The target is N(4)-acetylcytidine amidohydrolase from Klebsiella pneumoniae: MQANDITFFQRFQEDILAGRKTITIRDAAESHFKPGDVLRVGRYEDDGYFCTIAVTATSTVTLDTLTEEHARQENMTLEQLRQVIMEIYPAEDRFYVIEFKRL

The starting binder is a nanobody (VHH): EVQLVESGGGLVKPGGSLRLSCAASGRLSDMHNTAWFRQAPGKEREFVSAIKKFGRTSYADSVKGRFTISRDNAKNSLYLQMNSLRAEDTAVYYCAASRSLSGRFDERYFKYWGQGTLVTVSS

Predicted complex (target, then binder):
């Protein structure tokens, strides 16, 4: 059984499967993905595989350069998105946007 | 910012046991993945074991059943209990931590690293 390439908190699984969440925003440790990469996706909580995604684009942002489009792609408000990022990455100022589609 | 310092390495005979400790200077409870890696002379650094924030553990096949990872958020520390040690376990052992949500344990997913502690298993 192959390991998952990337995980998400379980609460995001439905949005990913339904196409409501089409990006993820990560720190530099996950800055190596490229358009065309095919990734196995699992839940953070139990590492259970639930889908495969293809990376379609990557870019970089800061909290100040996040846009309403990023928020829509994350299926949340811009205020919520900033708060989630600060919660997960409290000491970081540069983030990597990974845009994807479910296969 | 998190700094990690390993301790507990040393010389041990085959079949022996050793417990490694990793003290963190920042809040270890904020780290989604914490892990031990090791590097033997002339080889690439390899994954040994990981423990996620909520307690799920993973082990490399070569150490399953012999090594136990644990994490004590109150003491801000990560541990590796190594039993039934073999010559091939000789390596510098590194403590590592990340806020990454990756399902993989390549070293690139870990932002914070200790300096390493040497474990020598020799008769």
């Amino acid at each position: 059984m192959q390991a998952n390439d990337i995980t998400f908190f379980q609460r995001f699984q439905e949005d990913i499967l339904a196409g409501r969440k089409t990006i993820t925003i990560r720190d530099a440790a996950e800055s190596h993905f490229k358009p065309g990469d095919v990734l196995r996706v699992g839940r953070y909580e139990d590492d259970g595989y639930f889908c495969t995604i293809a990376v379609t684009a990557t870019s970089t942002v800061t909290l100040d350069t996040l846009t309403e489009e990023h928020a829509r792609q994350e299926n949340m408000t811009l205020e919520q998105l900033r708060q989630v990022i600060m919660e997960i990455y409290p000491a970081e100022d540069r983030f990597y946007v990974i845009e994807f589609k479910r296969l | 910012e998190v700094q990690l310092v390993e301790s507990g390495g040393g010389l041990v005979k085959p079949g022996g046991s050793l417990r490694l400790s990793c003290a963190a200077s920042g809040r270890l409870s904020d780290m989604h993945n914490t892990a031990w890696f090791r590097q033997a002379p002339g080889k690439e650094r390899e994954f040994v074991s990981a423990i996620k924030k909520f307690g799920r553990t993973s082990y490399a096949d070569s150490v399953k059943g012999r090594f136990t990872i644990s994490r004590d958020n109150a003491k801000n520390s990560l541990y590796l209990q190594m039993n039934s040690l073999r010559a091939e376990d000789t390596a510098v052992y590194y403590c590592a931590a990340s806020r990454s949500l990756s399902g993989r344990f390549d070293e690139r997913y870990f932002k914070y690293w200790g300096q390493g502690t040497l474990v020598t298993v020799s008769s």

The site includes the target's strand residue Thr7, the hydrophobic side chains of Phe9, Tyr44 and Ile88, and several acidic loop residues, among them Asp5, Glu45, Asp46 and Asp47. Numbering is sequential along each chain, with no antibody scheme. Every structure and outcome here is a computational prediction, untested by experiment. Each trial edits the baseline, meaning the best design so far, and is compared with it.

## Trial 1: Arg56Leu

Arg56Leu, in CDR2, comes out far ahead in the prediction. The starting nanobody cannot be placed reliably on the target, whereas the edited one settles with Leu56 against target Asp46 and Asp47. Arginine would seem the natural partner for two aspartates, so these contacts do not readily explain the gain. Leu56 enters the baseline.

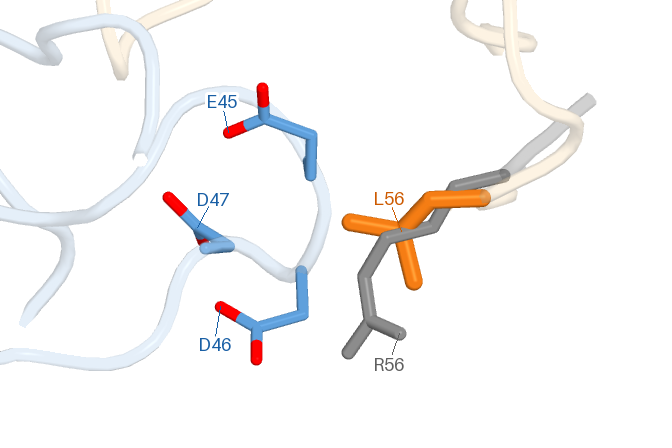
Arg56Leu with target Glu45, Asp46 and Asp47, showing the old side chain in gray, the new one in orange and target residues in blue. Only one of the repeated predictions is pictured each time, with dashes for its possible hydrogen bonds; some don't hold up in repeat predictions, and the text doesn't count them.

## Trial 2: Ser100Thr/Arg104Phe

With Ser100Thr/Arg104Phe in CDR3, predicted binding is much weaker. In the baseline, Ser100 grazes target Ala29 and Glu30, and Arg104 forms a salt bridge with target Asp5. The variant has no reliable placement. Losing the charge pair is a plausible cause, but the two edits are not separated here.

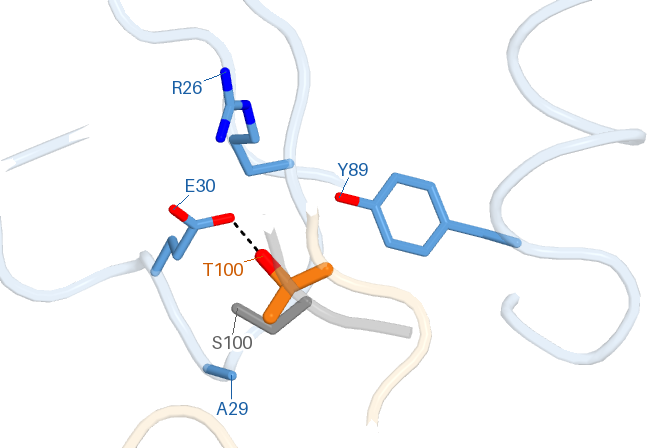
Ser100Thr with target Arg26, Ala29, Glu30 and Tyr89.

## Trial 3: Phe54Tyr

Phe54Tyr is predicted to be tolerated, with no clear gain. Either ring at this CDR2 position rests on target Tyr44 and Glu45, so the hydroxyl appears to add little. Elsewhere, binder Leu101 loses its contact with target Arg26. The baseline keeps Phe54.

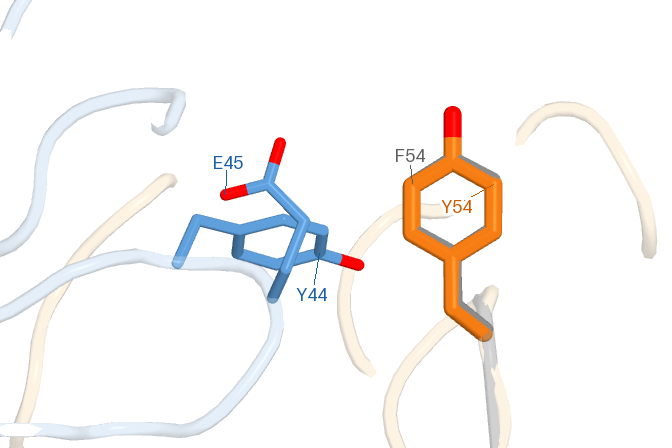
Phe54Tyr with target Tyr44 and Glu45.

## Trial 4: Leu101Tyr

Leu101Tyr, in CDR3, is computed to be unfavorable. Leu101 hydrogen-bonds backbone to backbone with target Thr7 and lies against Phe9, Arg26 and Tyr44. Tyrosine also reaches target Phe8 and Ile88 and keeps a hydrogen bond to Thr7, but the backbone pairing goes. Binder Lys52 loses its salt bridge to target Asp47 as well. The larger ring may gain contacts at the cost of how the loops sit.

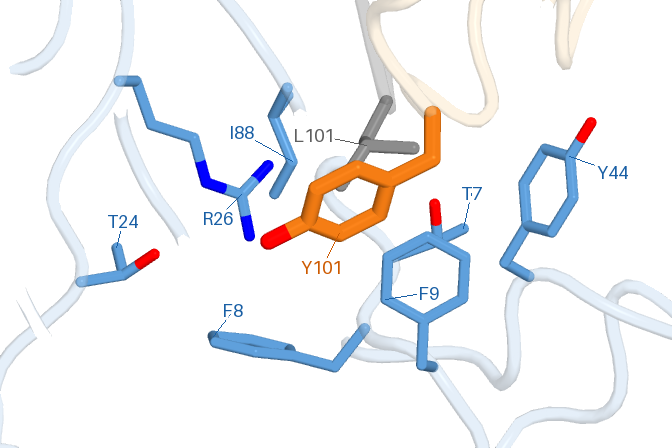
Leu101Tyr with target Thr7, Phe8, Phe9, Arg26, Tyr44 and Ile88.

## Trial 5: Gly103His/Tyr109Leu

The CDR3 pair Gly103His/Tyr109Leu falls far behind in the prediction. Gly103 normally skims the target from Ala3 to Thr7, while Tyr109 lies on target Ala29, Glu30 and His32 and hydrogen-bonds to that histidine. After the edits, no dependable binding mode remains. Crowding at 103 or loss of the ring and hydroxyl at 109 could be responsible.

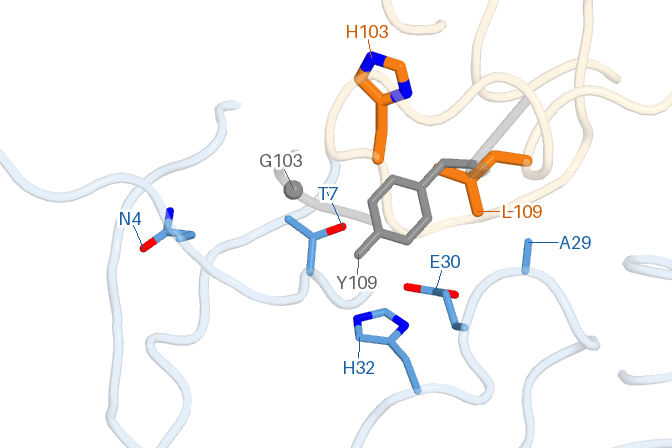
Gly103His/Tyr109Leu with target Asn4, Thr7, Ala29, Glu30 and His32.

## Trial 6: Leu56Lys/Gly103Phe

Leu56Lys/Gly103Phe is predicted to be severely damaging, and the nanobody's position becomes uncertain. The leucine beside target Asp46 and Asp47 gives way to a long cation, as in the start, and the glycine near the target's N-terminus again becomes a ring. Both changes echo earlier unsettled designs, so neither can take the blame alone.

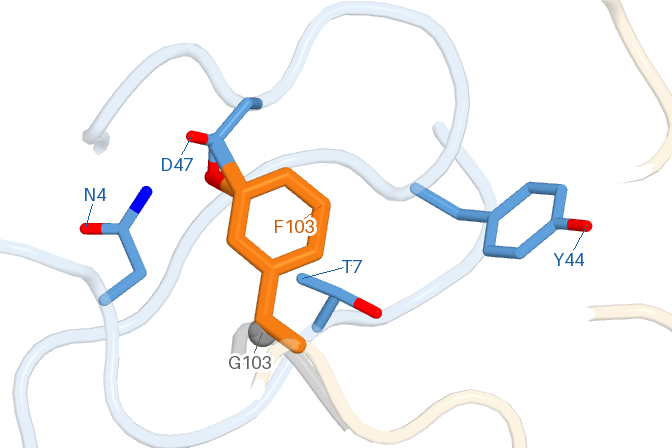
Gly103Phe with target Asn4, Thr7, Tyr44 and Asp47.

## Trial 7: Lys53Val/Leu101Tyr

Predicted binding is weaker with Lys53Val/Leu101Tyr. Lys53, in CDR2, lies against target Tyr44 and makes a backbone hydrogen bond to it, while valine only brushes it. Tyr101 hydrogen-bonds to target Arg26 but again lacks the backbone pairing with Thr7. The nanobody shifts and loses its salt bridges to target Asp5 and Asp47, which may outweigh its new contacts.

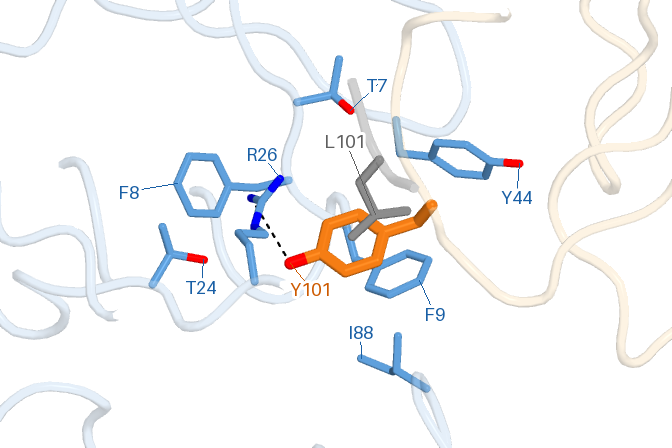
Leu101Tyr with target Thr7, Phe8, Phe9, Arg26, Tyr44 and Ile88.

## Trial 8: His32Leu/Lys53Leu

His32Leu/Lys53Leu is computed to be favorable, and both edits join the baseline. In CDR1, Leu32 keeps the histidine's contacts with target Phe9 and Tyr44 but gives up Ile88. Leu53 lacks the lysine's packing against Tyr44, though both positions retain their backbone hydrogen bonds to it. Nonpolar side chains may suit this aromatic patch, but no new contact accounts for the gain.

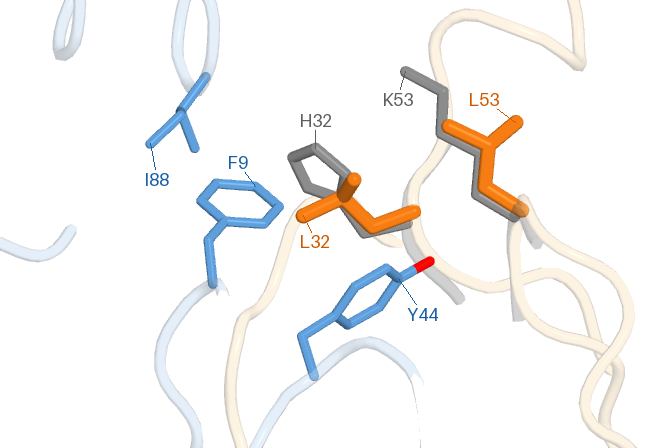
His32Leu/Lys53Leu with target Phe9, Tyr44 and Ile88.

## Trial 9: Phe54Tyr

On the new baseline, Phe54Tyr leaves predicted binding about the same. Tyrosine again takes over the contacts with target Tyr44 and Glu45, suggesting that the shared ring does the work. Phe54 stays.

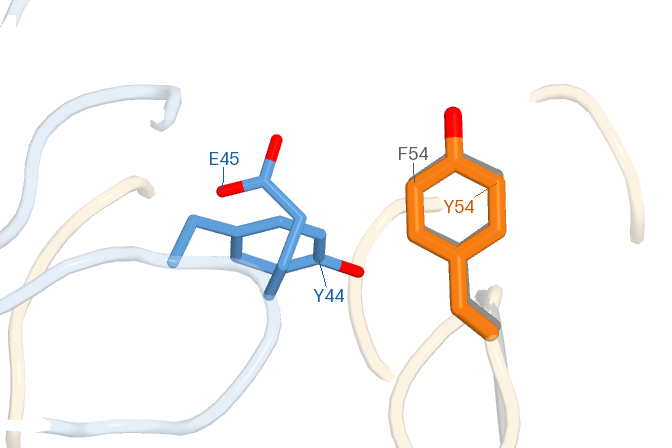
Phe54Tyr beside target Tyr44 and Glu45.

## Trial 10: Arg104Leu

Arg104Leu comes out far behind in the prediction. The salt bridge with target Asp5 disappears, and leucine finds no lasting partner. Binder Leu101 also loses its backbone pairing with target Thr7, and new hydrogen bonds from binder Arg99 and Ser100 do not compensate. This single edit suggests that the charge pair helps hold CDR3 in place.

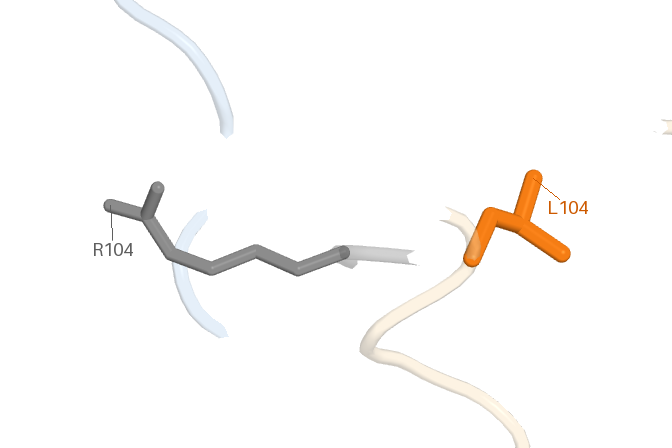
Arg104Leu, with the old binder overlaid on the new pose and no target residue near enough to draw.

## Trial 11: Leu32His/Phe54Tyr

Together, Leu32His/Phe54Tyr are computed to be unfavorable. Binder position 32 still contacts target Phe9 and Tyr44, and position 54 still contacts Tyr44 and Glu45, so local contacts offer no explanation. Farther away, binder Glu1 approaches the like-charged target Glu92 and binder Tyr109 leaves target Ala29, either of which might contribute.

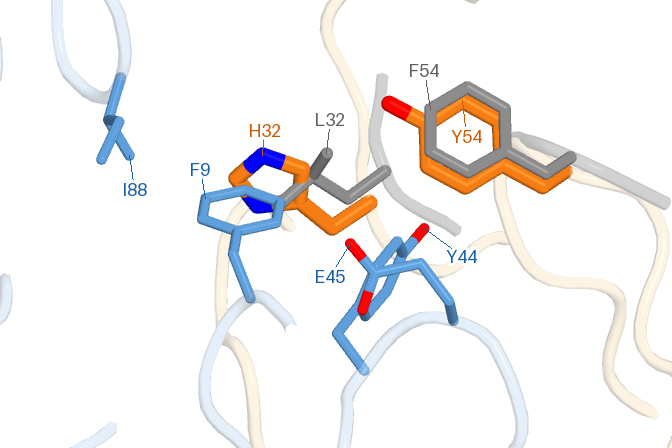
Leu32His/Phe54Tyr with target Phe9, Tyr44, Glu45 and Ile88.

## Trial 12: Leu101Val

Leu101Val weakens predicted binding. The shorter, beta-branched valine touches target Phe8, Phe9 and Tyr44, but loses Arg26 and the backbone pairing with Thr7. Binder Phe54 also comes away from target Tyr44 and Glu45. With both a smaller and a larger residue behind leucine, shape seems to matter beyond hydrophobicity.

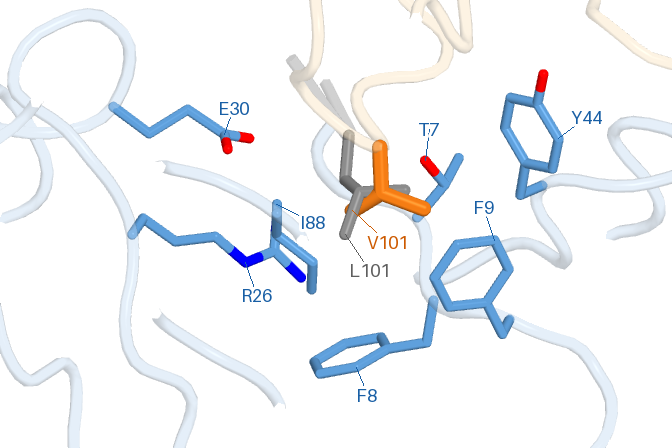
Leu101Val with target Thr7, Phe8, Phe9, Arg26 and Tyr44.

## Trial 13: Asn33Val

Asn33Val, in CDR1, is predicted to be advantageous and is carried forward. Asparagine makes only glancing contact with target Tyr44, and valine has no persistent target contact. The interface therefore does not explain the gain, although an effect on the loop's own conformation is possible.

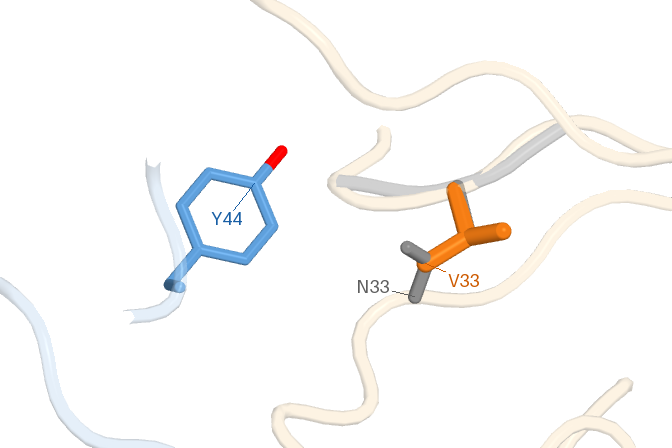
Asn33Val with target Tyr44.

## Trial 14: Leu101Tyr

With Val33 in place, Leu101Tyr is computed to be strongly unfavorable. This time tyrosine hydrogen-bonds to target Asp47 and abandons leucine's contacts with Phe9 and Arg26, while binder Leu56 loses Asp47. The backbone pairing with target Thr7 is lost in every replacement at 101, making it a likely common cause.

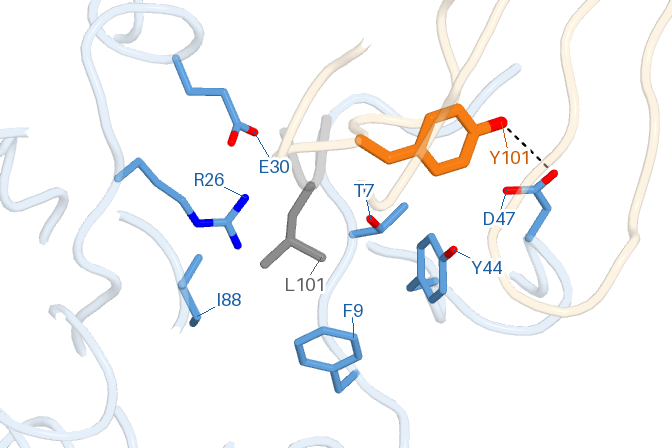
Leu101Tyr with target Thr7, Phe9, Arg26, Tyr44 and Asp47.

## Trial 15: Leu32His

Leu32His alone comes out about level in the prediction. Histidine keeps the contacts with target Phe9 and Tyr44 and adds Ile88. Leucine thus has no clear advantage here, though the baseline now carries Val33, so this does not settle which edit mattered in trial 8 or 11. Leu32 is retained.

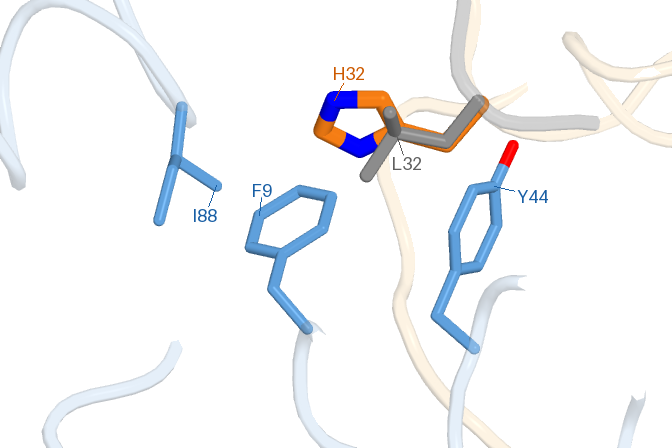
Leu32His with target Phe9, Tyr44 and Ile88.

## Trial 16: Leu32Tyr

Leu32Tyr is predicted to be damaging. Like histidine, tyrosine keeps target Phe9 and Tyr44 and adds Ile88. Now, however, binder Leu56 loses target Asp47 and binder Leu101 loses target Arg26. The bulkier ring may disturb the other loops' fit.

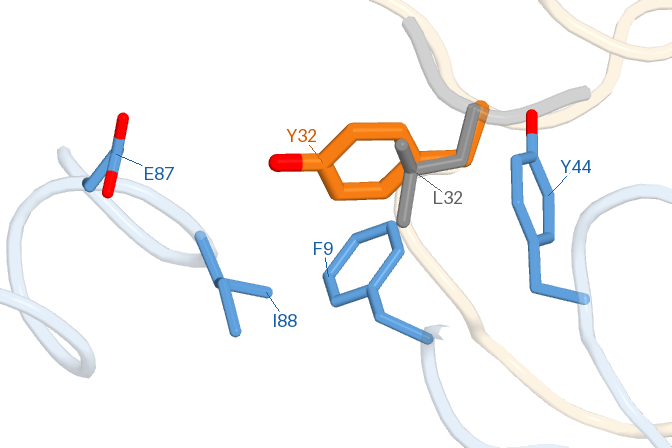
Leu32Tyr with target Phe9, Tyr44, Glu87 and Ile88.

## What the target wants

The best design carries His32Leu/Asn33Val/Lys53Leu/Arg56Leu and comes out far ahead of the start, with a confidently predicted interface: EVQLVESGGGLVKPGGSLRLSCAASGRLSDMLVTAWFRQAPGKEREFVSAIKLFGLTSYADSVKGRFTISRDNAKNSLYLQMNSLRAEDTAVYYCAASRSLSGRFDERYFKYWGQGTLVTVSS

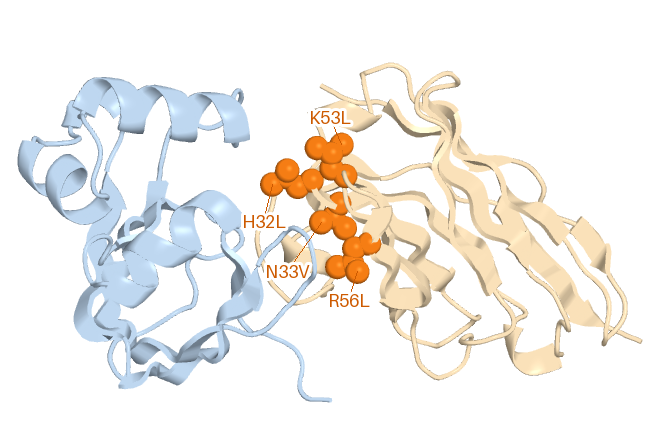
The whole final complex, with the target pale blue, the binder pale orange and side chains that differ from the start as orange spheres.

In CDR3, the predictions favor leucine at 101, fitted against target Phe9, Arg26 and Tyr44 with its backbone paired to Thr7, and arginine at 104 opposite target Asp5. They also support keeping Gly103 and Tyr109, although these are changed only in double edits. Binder Lys52 and Lys111 add salt bridges to target Asp47 and Glu92, but no trial edits them.

Around target Tyr44, the predictions favor a largely nonpolar binder surface: leucine at 32 (or histidine, with Val33 present), valine at 33, leucine at 53 (introduced only alongside Leu32), and phenylalanine or tyrosine at 54. At 56, leucine fares far better than arginine despite the target's neighboring aspartates.

The changes to avoid are tyrosine or valine at 101, loss of the charge at 104, tyrosine at 32, a long cation at 56 and probably a ring at 103. In these predictions, extra side-chain contacts do not make up for losing the backbone pairing with target Thr7 or the salt bridge to Asp5.